User: The target is a DUF3151 domain-containing protein from Actinomycetes. Its sequence is:
MEKKDLLAPPPVKLPEEPDLTAATPEDAAIAHPASPTVWAELAELALERHDAPTVAYAYARTGYHRGLDMLRKNGWKGWGPVPFSHEPNRGVLRAIAALAKAAHLIGEEDEYERLTTMLVDADPSVAEELLR
The binder is a 73-residue minibinder, and the first template is:
SKKSKKSKEEEEKEEEIKRLRRLIKAYEKKKNRYEDALEEAKKKEDRKELKKQINELKELIKKTEEKIDEIKQ

A model of the two together, with the target as the first chain:
């Protein structure tokens, strides 16, 4: 019987992803469309290249939903720690951060604030770094 | 032009400060939740863990405020 304490739920630790190596980031996403990591990388590249903000937004939104699906399947209750130090968690955290940045670029400020809060809730120690 | 470059640099500083203030707001929201939980907590181990989490968030806020101050210098 789990006691419902005032503390956060146990940290979520996602399972290891398959080998995502591919000739291009797009090929990785085609091969592994359920991976939040492949979509986060596409979003981060779009942001770095200064592609249209909607391109980065679309990639990041896909990674975000894939990542939340994985979190919910692995015990996430909608809040609580998702430590970045656990490497398989990095894809969803990167997708959340990339989506926050893309939302800001298109003027979706309420979404930027919501995603910043979500990232801090998941792992406050890396939120500043990931949102740069 | 020199004026255009200076205006762009000032805009970049203003955007960075806004970003950091939003981050502080998120840290404060989480800290407030833990402070509310601390008011209800009775077990010593729960209270100790909540105080630890609150202190960690306070340090993140302080560090972020220092970054803002550095940008304004």
């Amino acid at each position: 019987m789990e006691k419902k304490d005032l503390l956060a739920p146990p940290p979520v630790k996602l399972p290891e992803e398959p080998d995502l190596t591919a000739a291009t980031p797009e090929d990785a996403a085609i091969a592994h469309p359920a991976s939040p990591t492949v979509w986060a990388e596409l979003a981060e590249l779009a942001l770095e290249r200064h592609d249209a903000p909607t391109v980065a937004y679309a990639y990041a939104r896909t990674g975000y939903h894939r990542g939340l699906d994985m979190l919910r399947k692995n015990g996430w209750k909608g809040w609580g720690p998702v430590p970045f130090s656990h490497e398989p968690n990095r894809g969803v955290l990167r997708a959340i951060a990339a989506l926050a940045k893309a939302a800001h670029l298109i003027g979706e400020e309420d979404e930027y604030e919501r995603l910043t809060t979500m990232l801090v809730d998941a792992d406050p120690s890396v939120a500043e770094e990931l949102l740069r | 032009s020199k004026k255009s470059k200076k205006s762009k640099e000032e805009e970049e500083k203003e955007e960075e400060i806004k970003r950091l203030r939003r981050l502080i707001k998120a840290y404060e929201k989480k800290k407030n939740r833990y402070e509310d939980a601390l008011e209800e907590a009775k077990k010593k181990e729960d209270r100790k863990e909540l105080k630890k989490q609150i202190n960690e968030l306070k340090e993140l806020i302080k560090k972020t405020e220092e970054k803002i101050d550095e940008i304004k210098q």
Structures and binding changes alike come from a prediction model's view of each variant; nothing here is measured. Take E15K/L60R first. On helix 1, the binder's Glu15 hydrogen-bonds to the target's His104. On helix 2, Leu60 rests against the target's Pro124. Relative to the template, is this variant a tighter or a looser binder?

Expert: Looser, by prediction, so the template stays. Lys15 finds no steady partner on the target, while Arg60 still lies against Pro124 and reaches Ser125. Elsewhere, Arg19 loses its salt bridge with the target's Glu128, and Lys30 its hydrogen bond to the backbone of Val120. A likely factor is the lost His104 contact, though the two mutations can't be separated.

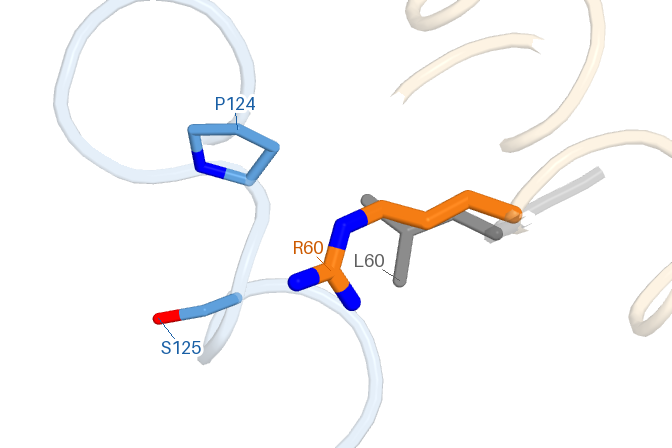
Close-up of L60R, with the old side chain in gray, the new one in orange and the target's Pro124 and Ser125 in blue. Throughout, dashed lines are the polar contacts of just the one model drawn; a bond that most other predictions lack is treated as absent in the text.

User: Next, E15P/L20F/K25Y, all on helix 1. Glu15 holds His104, Leu20 only grazes the target's Glu128, and Lys25 forms a salt bridge with the target's Glu113. Does this variant affect how the binder binds?

Expert: It seems to: predicted binding weakens, and the template is kept. Pro15 has no steady contact. Phe20 now lies against Glu128, Tyr25 against Glu113, and Leu23 adds contact with Ala127. My inference is that this extra surface doesn't repay the lost polar contacts, since neutral tyrosine can't replace lysine's charge pairing with Glu113.

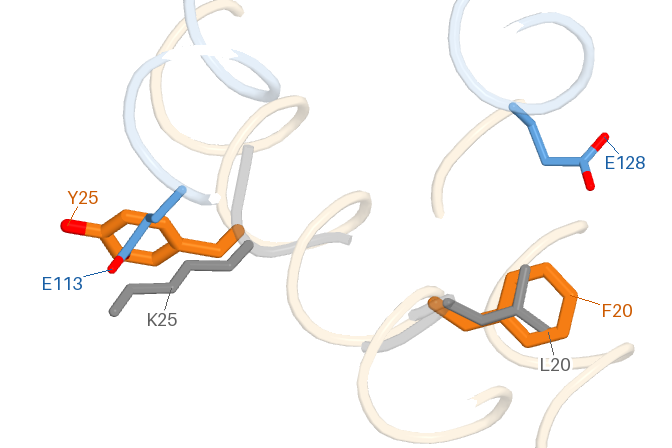
Close-up of K25Y and L20F beside the target's Glu113 and Glu128.

User: Now L23Y/Y27R/L60Y. Leu23 sits mid-helix 1 against Glu128, Tyr27 one turn further along covers the target's Val120 and Pro124, and Leu60 on helix 2 also meets Pro124. Is binding gained or reduced?

Expert: Reduced, and by a large margin in the prediction. The template is unchanged. The model doesn't place this variant reliably, so there are no new contacts to interpret. One possible cause is Arg27, which would bring a charge to the nonpolar surface of Val120 and Pro124, but three mutations arrived together.

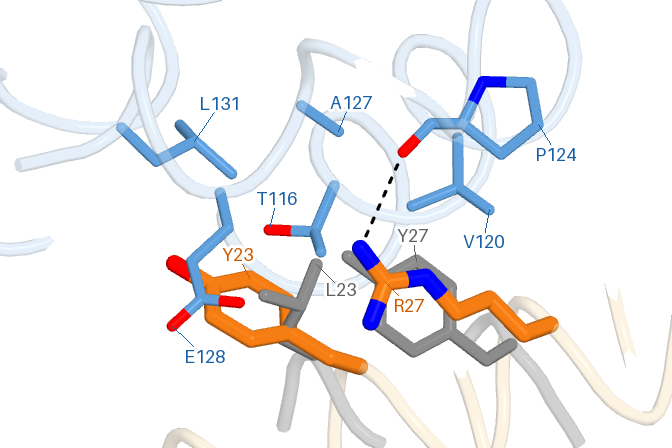
Close-up of L23Y and Y27R near the target's Thr116, Val120, Pro124, Ala127, Glu128 and Leu131.

User: True or false: A37M/D46N would boost the binder's affinity. Ala37, late in helix 1, touches the target's Leu6. Asp46, early in helix 2, comes only marginally near Leu7.

Expert: True; predicted affinity goes up, and this variant becomes the template. Met37 lies against Leu7, while Asn46 hydrogen-bonds to the target's Asp5 and contacts Leu7. Nearby, Ala41 now touches Asp5, Lys42 bonds to it through its backbone, and Lys30 reaches Pro124. Leu50 loses Leu7. Asn46 probably helps by removing a negative charge close to Asp5, though Met37 may contribute as much.

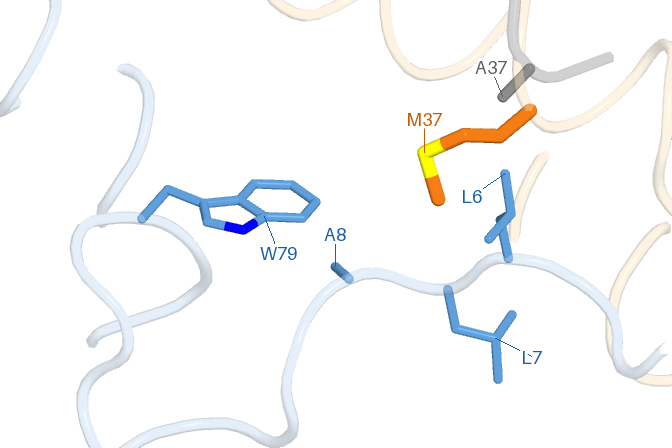
Close-up of A37M beside the target's Leu6, Leu7, Ala8 and Trp79.

User: From that new template, consider A41S/E56L. Ala41, in the loop between the helices, rests on Asp5. Glu56 on helix 2 has no steady target contact. Tighter or looser?

Expert: Looser, the model expects, so the template stands. Ser41 loses Asp5 and merely skims Leu6. Leu56 still touches nothing steadily, and Leu50 regains Leu7. These shifts are small, and they don't clearly explain the drop.

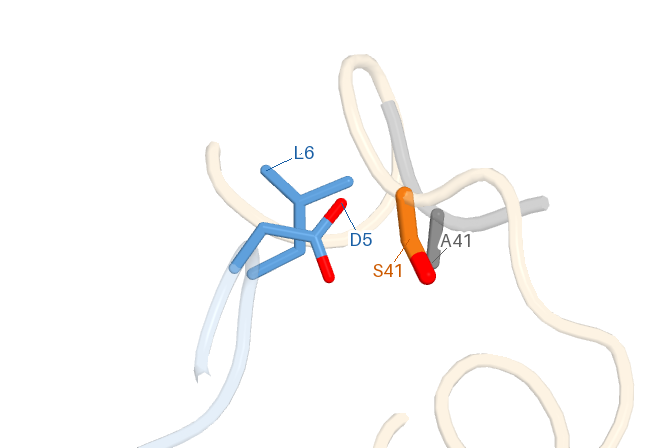
Close-up of A41S beside the target's Asp5 and Leu6.

User: Does N32A/K42S/K52R matter? Asn32 on helix 1 and Lys52 on helix 2 have no steady contacts. Lys42, in the loop, hydrogen-bonds to Asp5 through its backbone.

Expert: It doesn't appear to; computed binding is about level, and the template isn't replaced. Ala32 and Arg52 stay out of contact. Ser42 keeps the backbone bond and adds another hydrogen bond to Asp5. Since the original bond comes from the backbone, the lysine side chain may simply not be needed here.

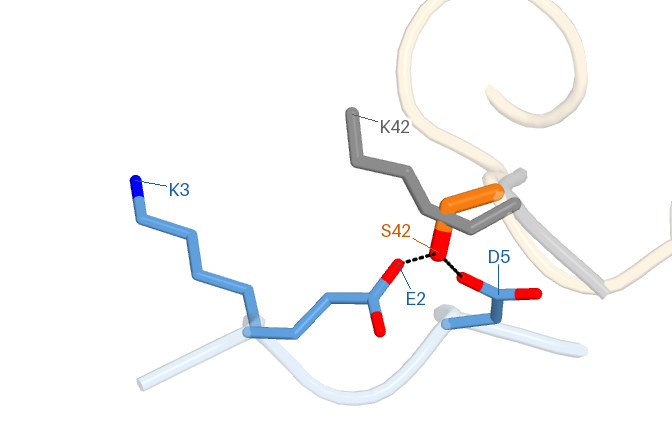
Close-up of K42S near the target's Glu2, Lys3 and Asp5.

User: Then K18H/R22T/R33K, all on helix 1. Lys18 has no steady contact. Arg22 pairs with the target's Glu109 and lies on Tyr112. Arg33 covers Trp79 and forms a salt bridge with Asp121. Is binding gained or reduced?

Expert: Gained, according to the prediction, and this variant is the new template. His18 hydrogen-bonds to Glu109, Thr22 nestles against Tyr112, Glu113 and Thr116, and Lys33 keeps Trp79 but not the salt bridge. Leu23 also reaches Leu131, and Lys67 lies against Glu128, although Arg19 loses its salt bridge there. Perhaps His18 takes over Glu109, leaving position 22 to a smaller residue. The gain belongs to the trio, not to any one mutation.

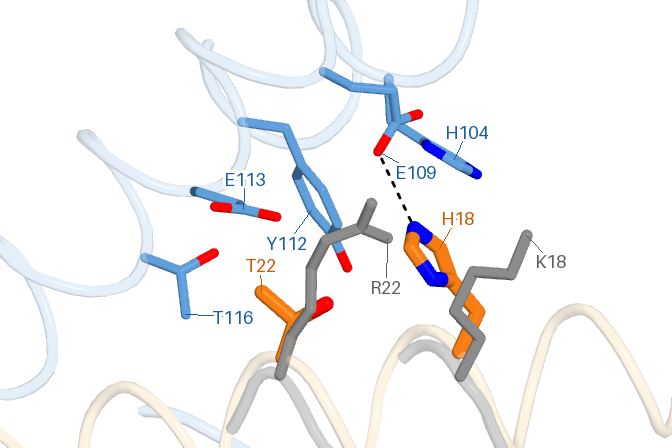
Close-up of R22T and K18H beside the target's His104, Glu109, Tyr112, Glu113 and Thr116.

User: True or false: T22A/A26R/Y34M would boost affinity further. Thr22 has the contacts you just described, Ala26 sits against Thr116, Thr117 and Val120, and Tyr34 is at the fringe near Ala8 and Trp79.

Expert: False; predicted affinity falls sharply, and the template remains. Ala22 and Met34 have no steady contacts. Arg26 gains plenty: a salt bridge with Glu113, hydrogen bonds to Thr116 and Thr117, and contact with Val120. Yet His18 loses Glu109 and Leu23 loses Ala127. A plausible reading is that a large arginine crowds a place suited to small alanine, but the other mutations may share the blame.

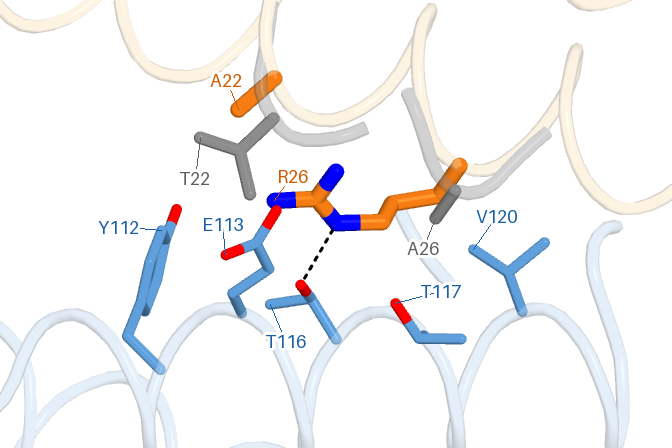
Close-up of A26R and T22A beside the target's Tyr112, Glu113, Thr116, Thr117 and Val120.

User: What about L20Y/Y27E/K67D? Leu20 skims Glu128, Tyr27 covers Val120 and Pro124, and Lys67, near the end of helix 2, forms a salt bridge with Glu128 while sitting close to the like-charged Arg132. Tighter or looser?

Expert: Much looser, as modelled; the template carries on. Again the model can't settle on a reliable placement, so the new contacts are unknown. Asp67 would put a negative charge where lysine paired with Glu128, which may be part of the problem, but nothing separates it from the other two.

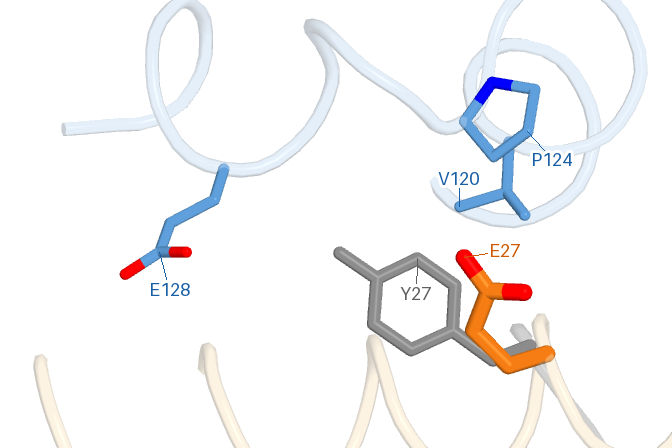
Close-up of Y27E near the target's Val120, Pro124 and Glu128.

User: Does L23P/E40A/N46A affect binding? Leu23 touches Ala127, Glu128 and Leu131. Glu40, near the end of helix 1, just reaches Asp5, and Asn46 hydrogen-bonds to Asp5 and contacts Leu7.

Expert: It seems to: predicted binding weakens greatly, and the template is retained. Pro23 touches only Thr116, Ala40 has a faint contact with Leu6, and Ala46 keeps Leu7 but loses Asp5. Lys67 also loses its packing against Glu128. Proline tends to break helices, so placing it mid-helix is a likely cause, though losing Asn46's bond may add to it.

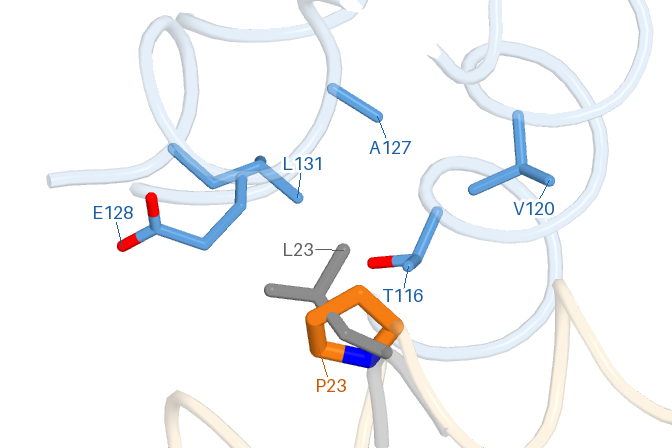
Close-up of L23P beside the target's Thr116, Val120, Ala127, Glu128 and Leu131.

User: Next is E15D/K42R/L57I. Glu15 bonds to His104, Lys42's backbone bonds to Asp5, and Leu57 on helix 2 meets Pro124. Is binding gained or reduced?

Expert: Neither; it's predicted to be about unchanged, so the template stays. Asp15 keeps the hydrogen bond and lies against His104. Arg42 keeps its backbone bond. Ile57 loses Pro124, and Leu23 loses Leu131. Aspartate carries the same acidic group as glutamate, which probably explains why His104 is still held.

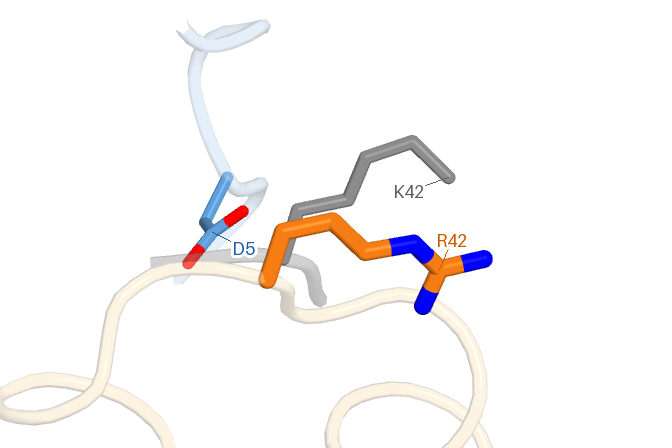
Close-up of K42R beside the target's Asp5.

User: True or false: M37I/E40H would boost affinity. Met37 now covers Leu6, Leu7 and Trp79, and Glu40 only brushes Asp5.

Expert: False; affinity is expected to stay about level, and the template holds. Ile37 keeps Leu7 and Trp79 but gives up Leu6, and His40 still only brushes Asp5. Tyr34 gains Ala8 while Leu23 loses Leu131. Isoleucine is also a sizeable nonpolar residue, so it plausibly does much the same job as methionine.

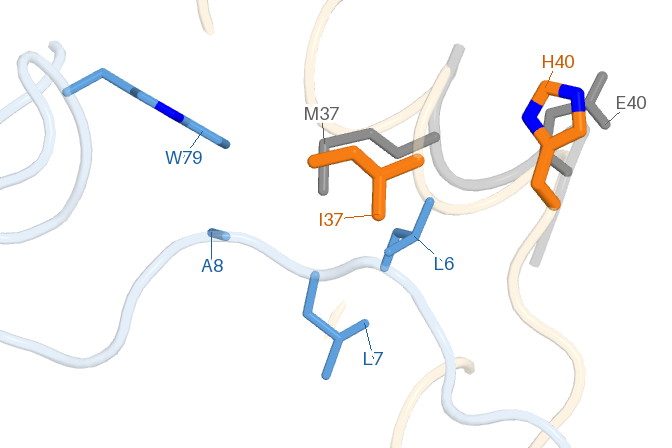
Close-up of M37I and E40H near the target's Leu6, Leu7, Ala8 and Trp79.

User: Now R19M/K42S/K43D. Arg19 on helix 1 lies against the like-charged Arg132. In the loop, Lys42 and Lys43 both bond to Asp5 through their backbones, and Lys43 also rests on it. Tighter or looser than the template?

Expert: Neither; the predicted affinity roughly matches, and the template is kept. Met19 touches Glu128, Leu131 and Arg132. Ser42 adds a second bond to Asp5, and Asp43 keeps its backbone bond. Glu16 gains a salt bridge with Arg132, and Leu23 gains Thr116. Losing the like charge beside Arg132 might help, but any benefit could be offset by putting Asp43 near Asp5.

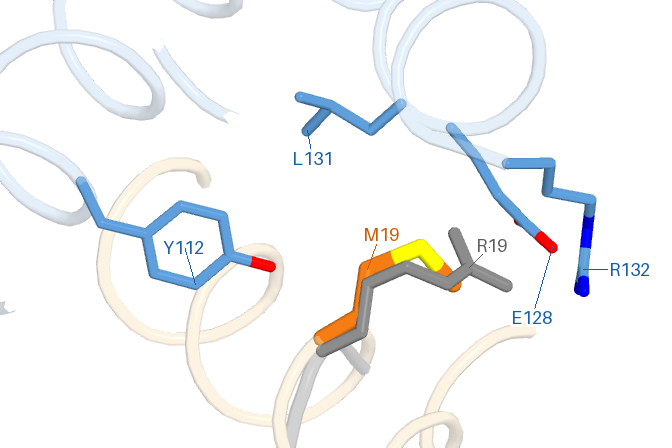
Close-up of R19M beside the target's Tyr112, Glu128, Leu131 and Arg132.

User: Does R19Q/Y27L/L60Q change anything? Arg19 lies by Arg132, and Tyr27 and Leu60 both meet Pro124, with Tyr27 also on Val120.

Expert: It doesn't appear to; modelled binding is about the same, and the template is unchanged. Gln19 has only faint contacts with Tyr112 and Leu131. Leu27 keeps Val120 but loses Pro124, while Gln60 stays on Pro124 and hydrogen-bonds to its backbone. Glu15 gains packing on His104, but Leu23 loses Ala127 and Leu131. Leu27 is still nonpolar, which likely suits Val120.

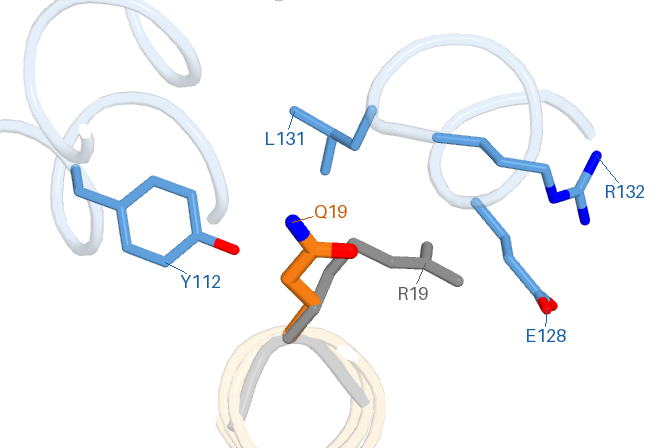
Close-up of R19Q near the target's Tyr112, Glu128, Leu131 and Arg132.

User: Is binding gained or reduced with K29M/K42L? Lys29 on helix 1 just reaches Thr117, and Lys42 has its backbone bond to Asp5.

Expert: Reduced, and heavily, in the prediction; the template stays. Met29 settles against Thr117 and Glu40 against Leu6, but Leu42 has no steady contact. The losses spread around Asp5: Lys43's backbone bond and all of Asn46's contacts with that residue go too. Nonpolar leucine may suit this polar, acidic spot poorly, though K29M can't be ruled out as a cause.

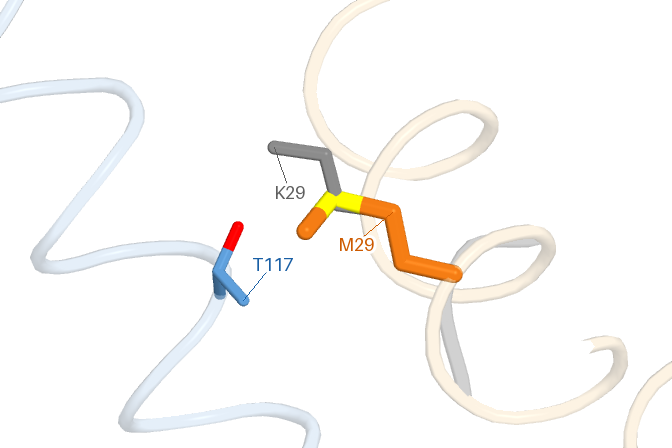
Close-up of K29M beside the target's Thr117.

User: True or false: L20F/Y34F would boost affinity. Leu20 skims Glu128, and Tyr34 has slight contact with Ala8 and Trp79.

Expert: False; affinity is predicted to stay about level, so the template isn't replaced. Phe20 lies more fully against Glu128, while Phe34 has no steady contact. Both positions contribute little to begin with, which may be why neither change registers.

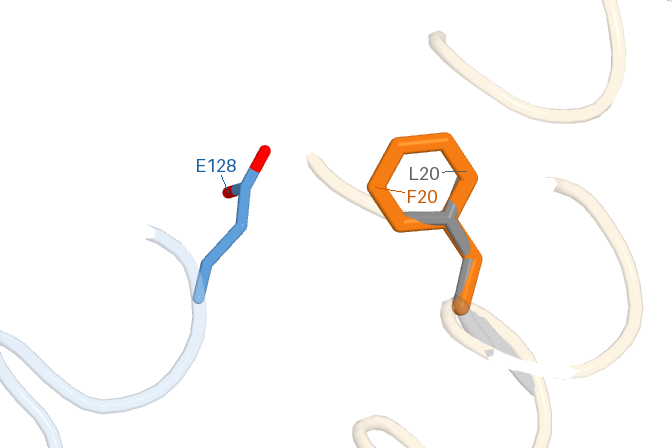
Close-up of L20F beside the target's Glu128.

User: Consider K30R/K33E, on helix 1. Lys30 touches Val120, Asp121 and Pro124, and its side chain hydrogen-bonds to Asp121's backbone. Lys33 lies on Trp79. Tighter or looser?

Expert: Looser, by prediction, and the template survives. Arg30 forms a salt bridge with Asp121 but leaves Val120 and Pro124. Glu33 leaves Trp79 and sits close to Asp121. Arg19 regains its salt bridge with Glu128, while Met37 loses Leu7. Repulsion between Glu33 and Asp121 is a likely contributor, though K30R came with it.

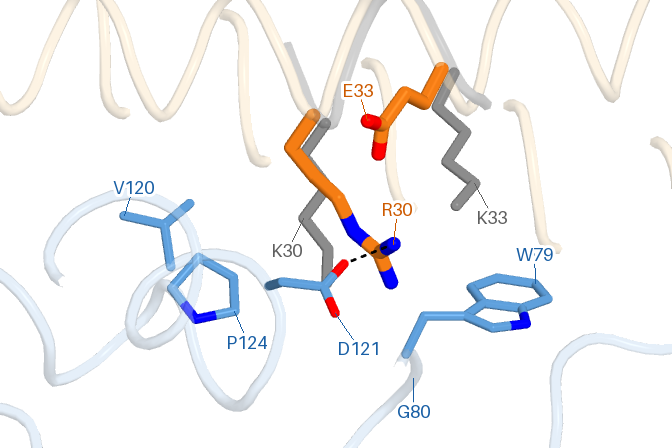
Close-up of K30R and K33E near the target's Trp79, Gly80, Val120, Asp121 and Pro124.

User: And D36Y/A41S/K42S? Asp36 on helix 1 has no steady contact, Ala41 rests on Asp5, and Lys42 bonds to it through its backbone. Does this variant affect binding?

Expert: It doesn't appear to; computed binding is about level, and the template stays. Tyr36 and Glu40 now touch Leu6, Ser41 hydrogen-bonds to Asp5, and Ser42 adds a bond to its backbone one. Arg19 regains Glu128 as Lys67 loses its packing there. The contacts don't explain why these additions bring no gain.

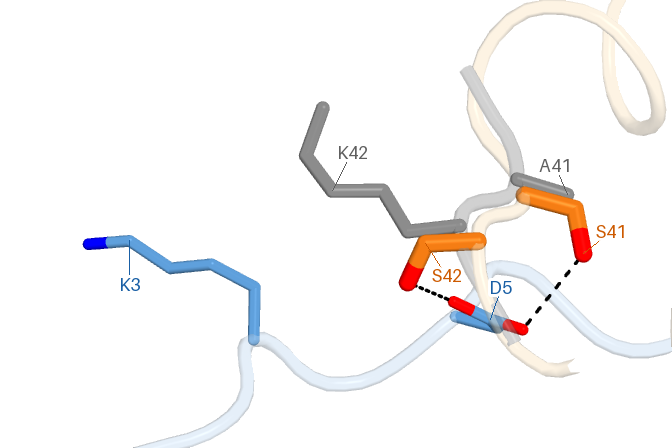
Close-up of K42S and A41S near the target's Lys3 and Asp5.

User: So which design is the overall best?

Expert: The template set by K18H/R22T/R33K, which also carries A37M/D46N. It is predicted to bind far better than the starting design, though whether it really binds is unknown. Its sequence is:
SKKSKKSKEEEEKEEEIHRLRTLIKAYEKKKNKYEDMLEEAKKKENRKELKKQINELKELIKKTEEKIDEIKQ

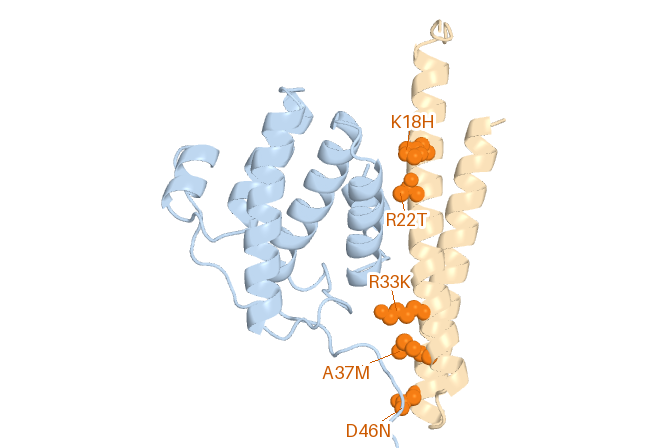
The whole final complex, with the target in pale blue, the binder in pale orange and the side chains that differ from the start as orange spheres.

User: What does this target want from a binder?

Expert: The predictions favor a nonpolar strip along helix 1, flanked by well-placed charges. Leucine at 23 meets Ala127 and Leu131; tyrosine and proline there both appeared in much weaker variants. Position 27 faces Val120 and Pro124 and accepts tyrosine or leucine, while arginine and glutamate came with large losses. Small residues look suitable at 22 and 26, though that rests on few trials. At 37, methionine or isoleucine covers Leu7 and Trp79.

The target's acidic residues favor positive partners: Lys25 for Glu113, Lys67 for Glu128, and Lys30 and Lys33 around Asp121. His18 serves Glu109 by hydrogen bonding. His104 favors an acid at 15, either glutamate or aspartate. Near Asp5, Asn46 and the loop backbone do the work; position 42 tolerates serine or arginine, but leucine came with a large loss.

Positions 19, 57 and 60 look more forgiving, with limits: L60R and L60Y both sat in weaker variants. What to avoid is negative charge facing Glu128 or Asp121, charge against Val120 and Pro124, and proline within helix 1. Most of these mutations were tried in groups, so each warning is a lead to test singly, not a settled rule. Extra contacts alone are no guarantee either: A26R gained several in a variant predicted to be far weaker.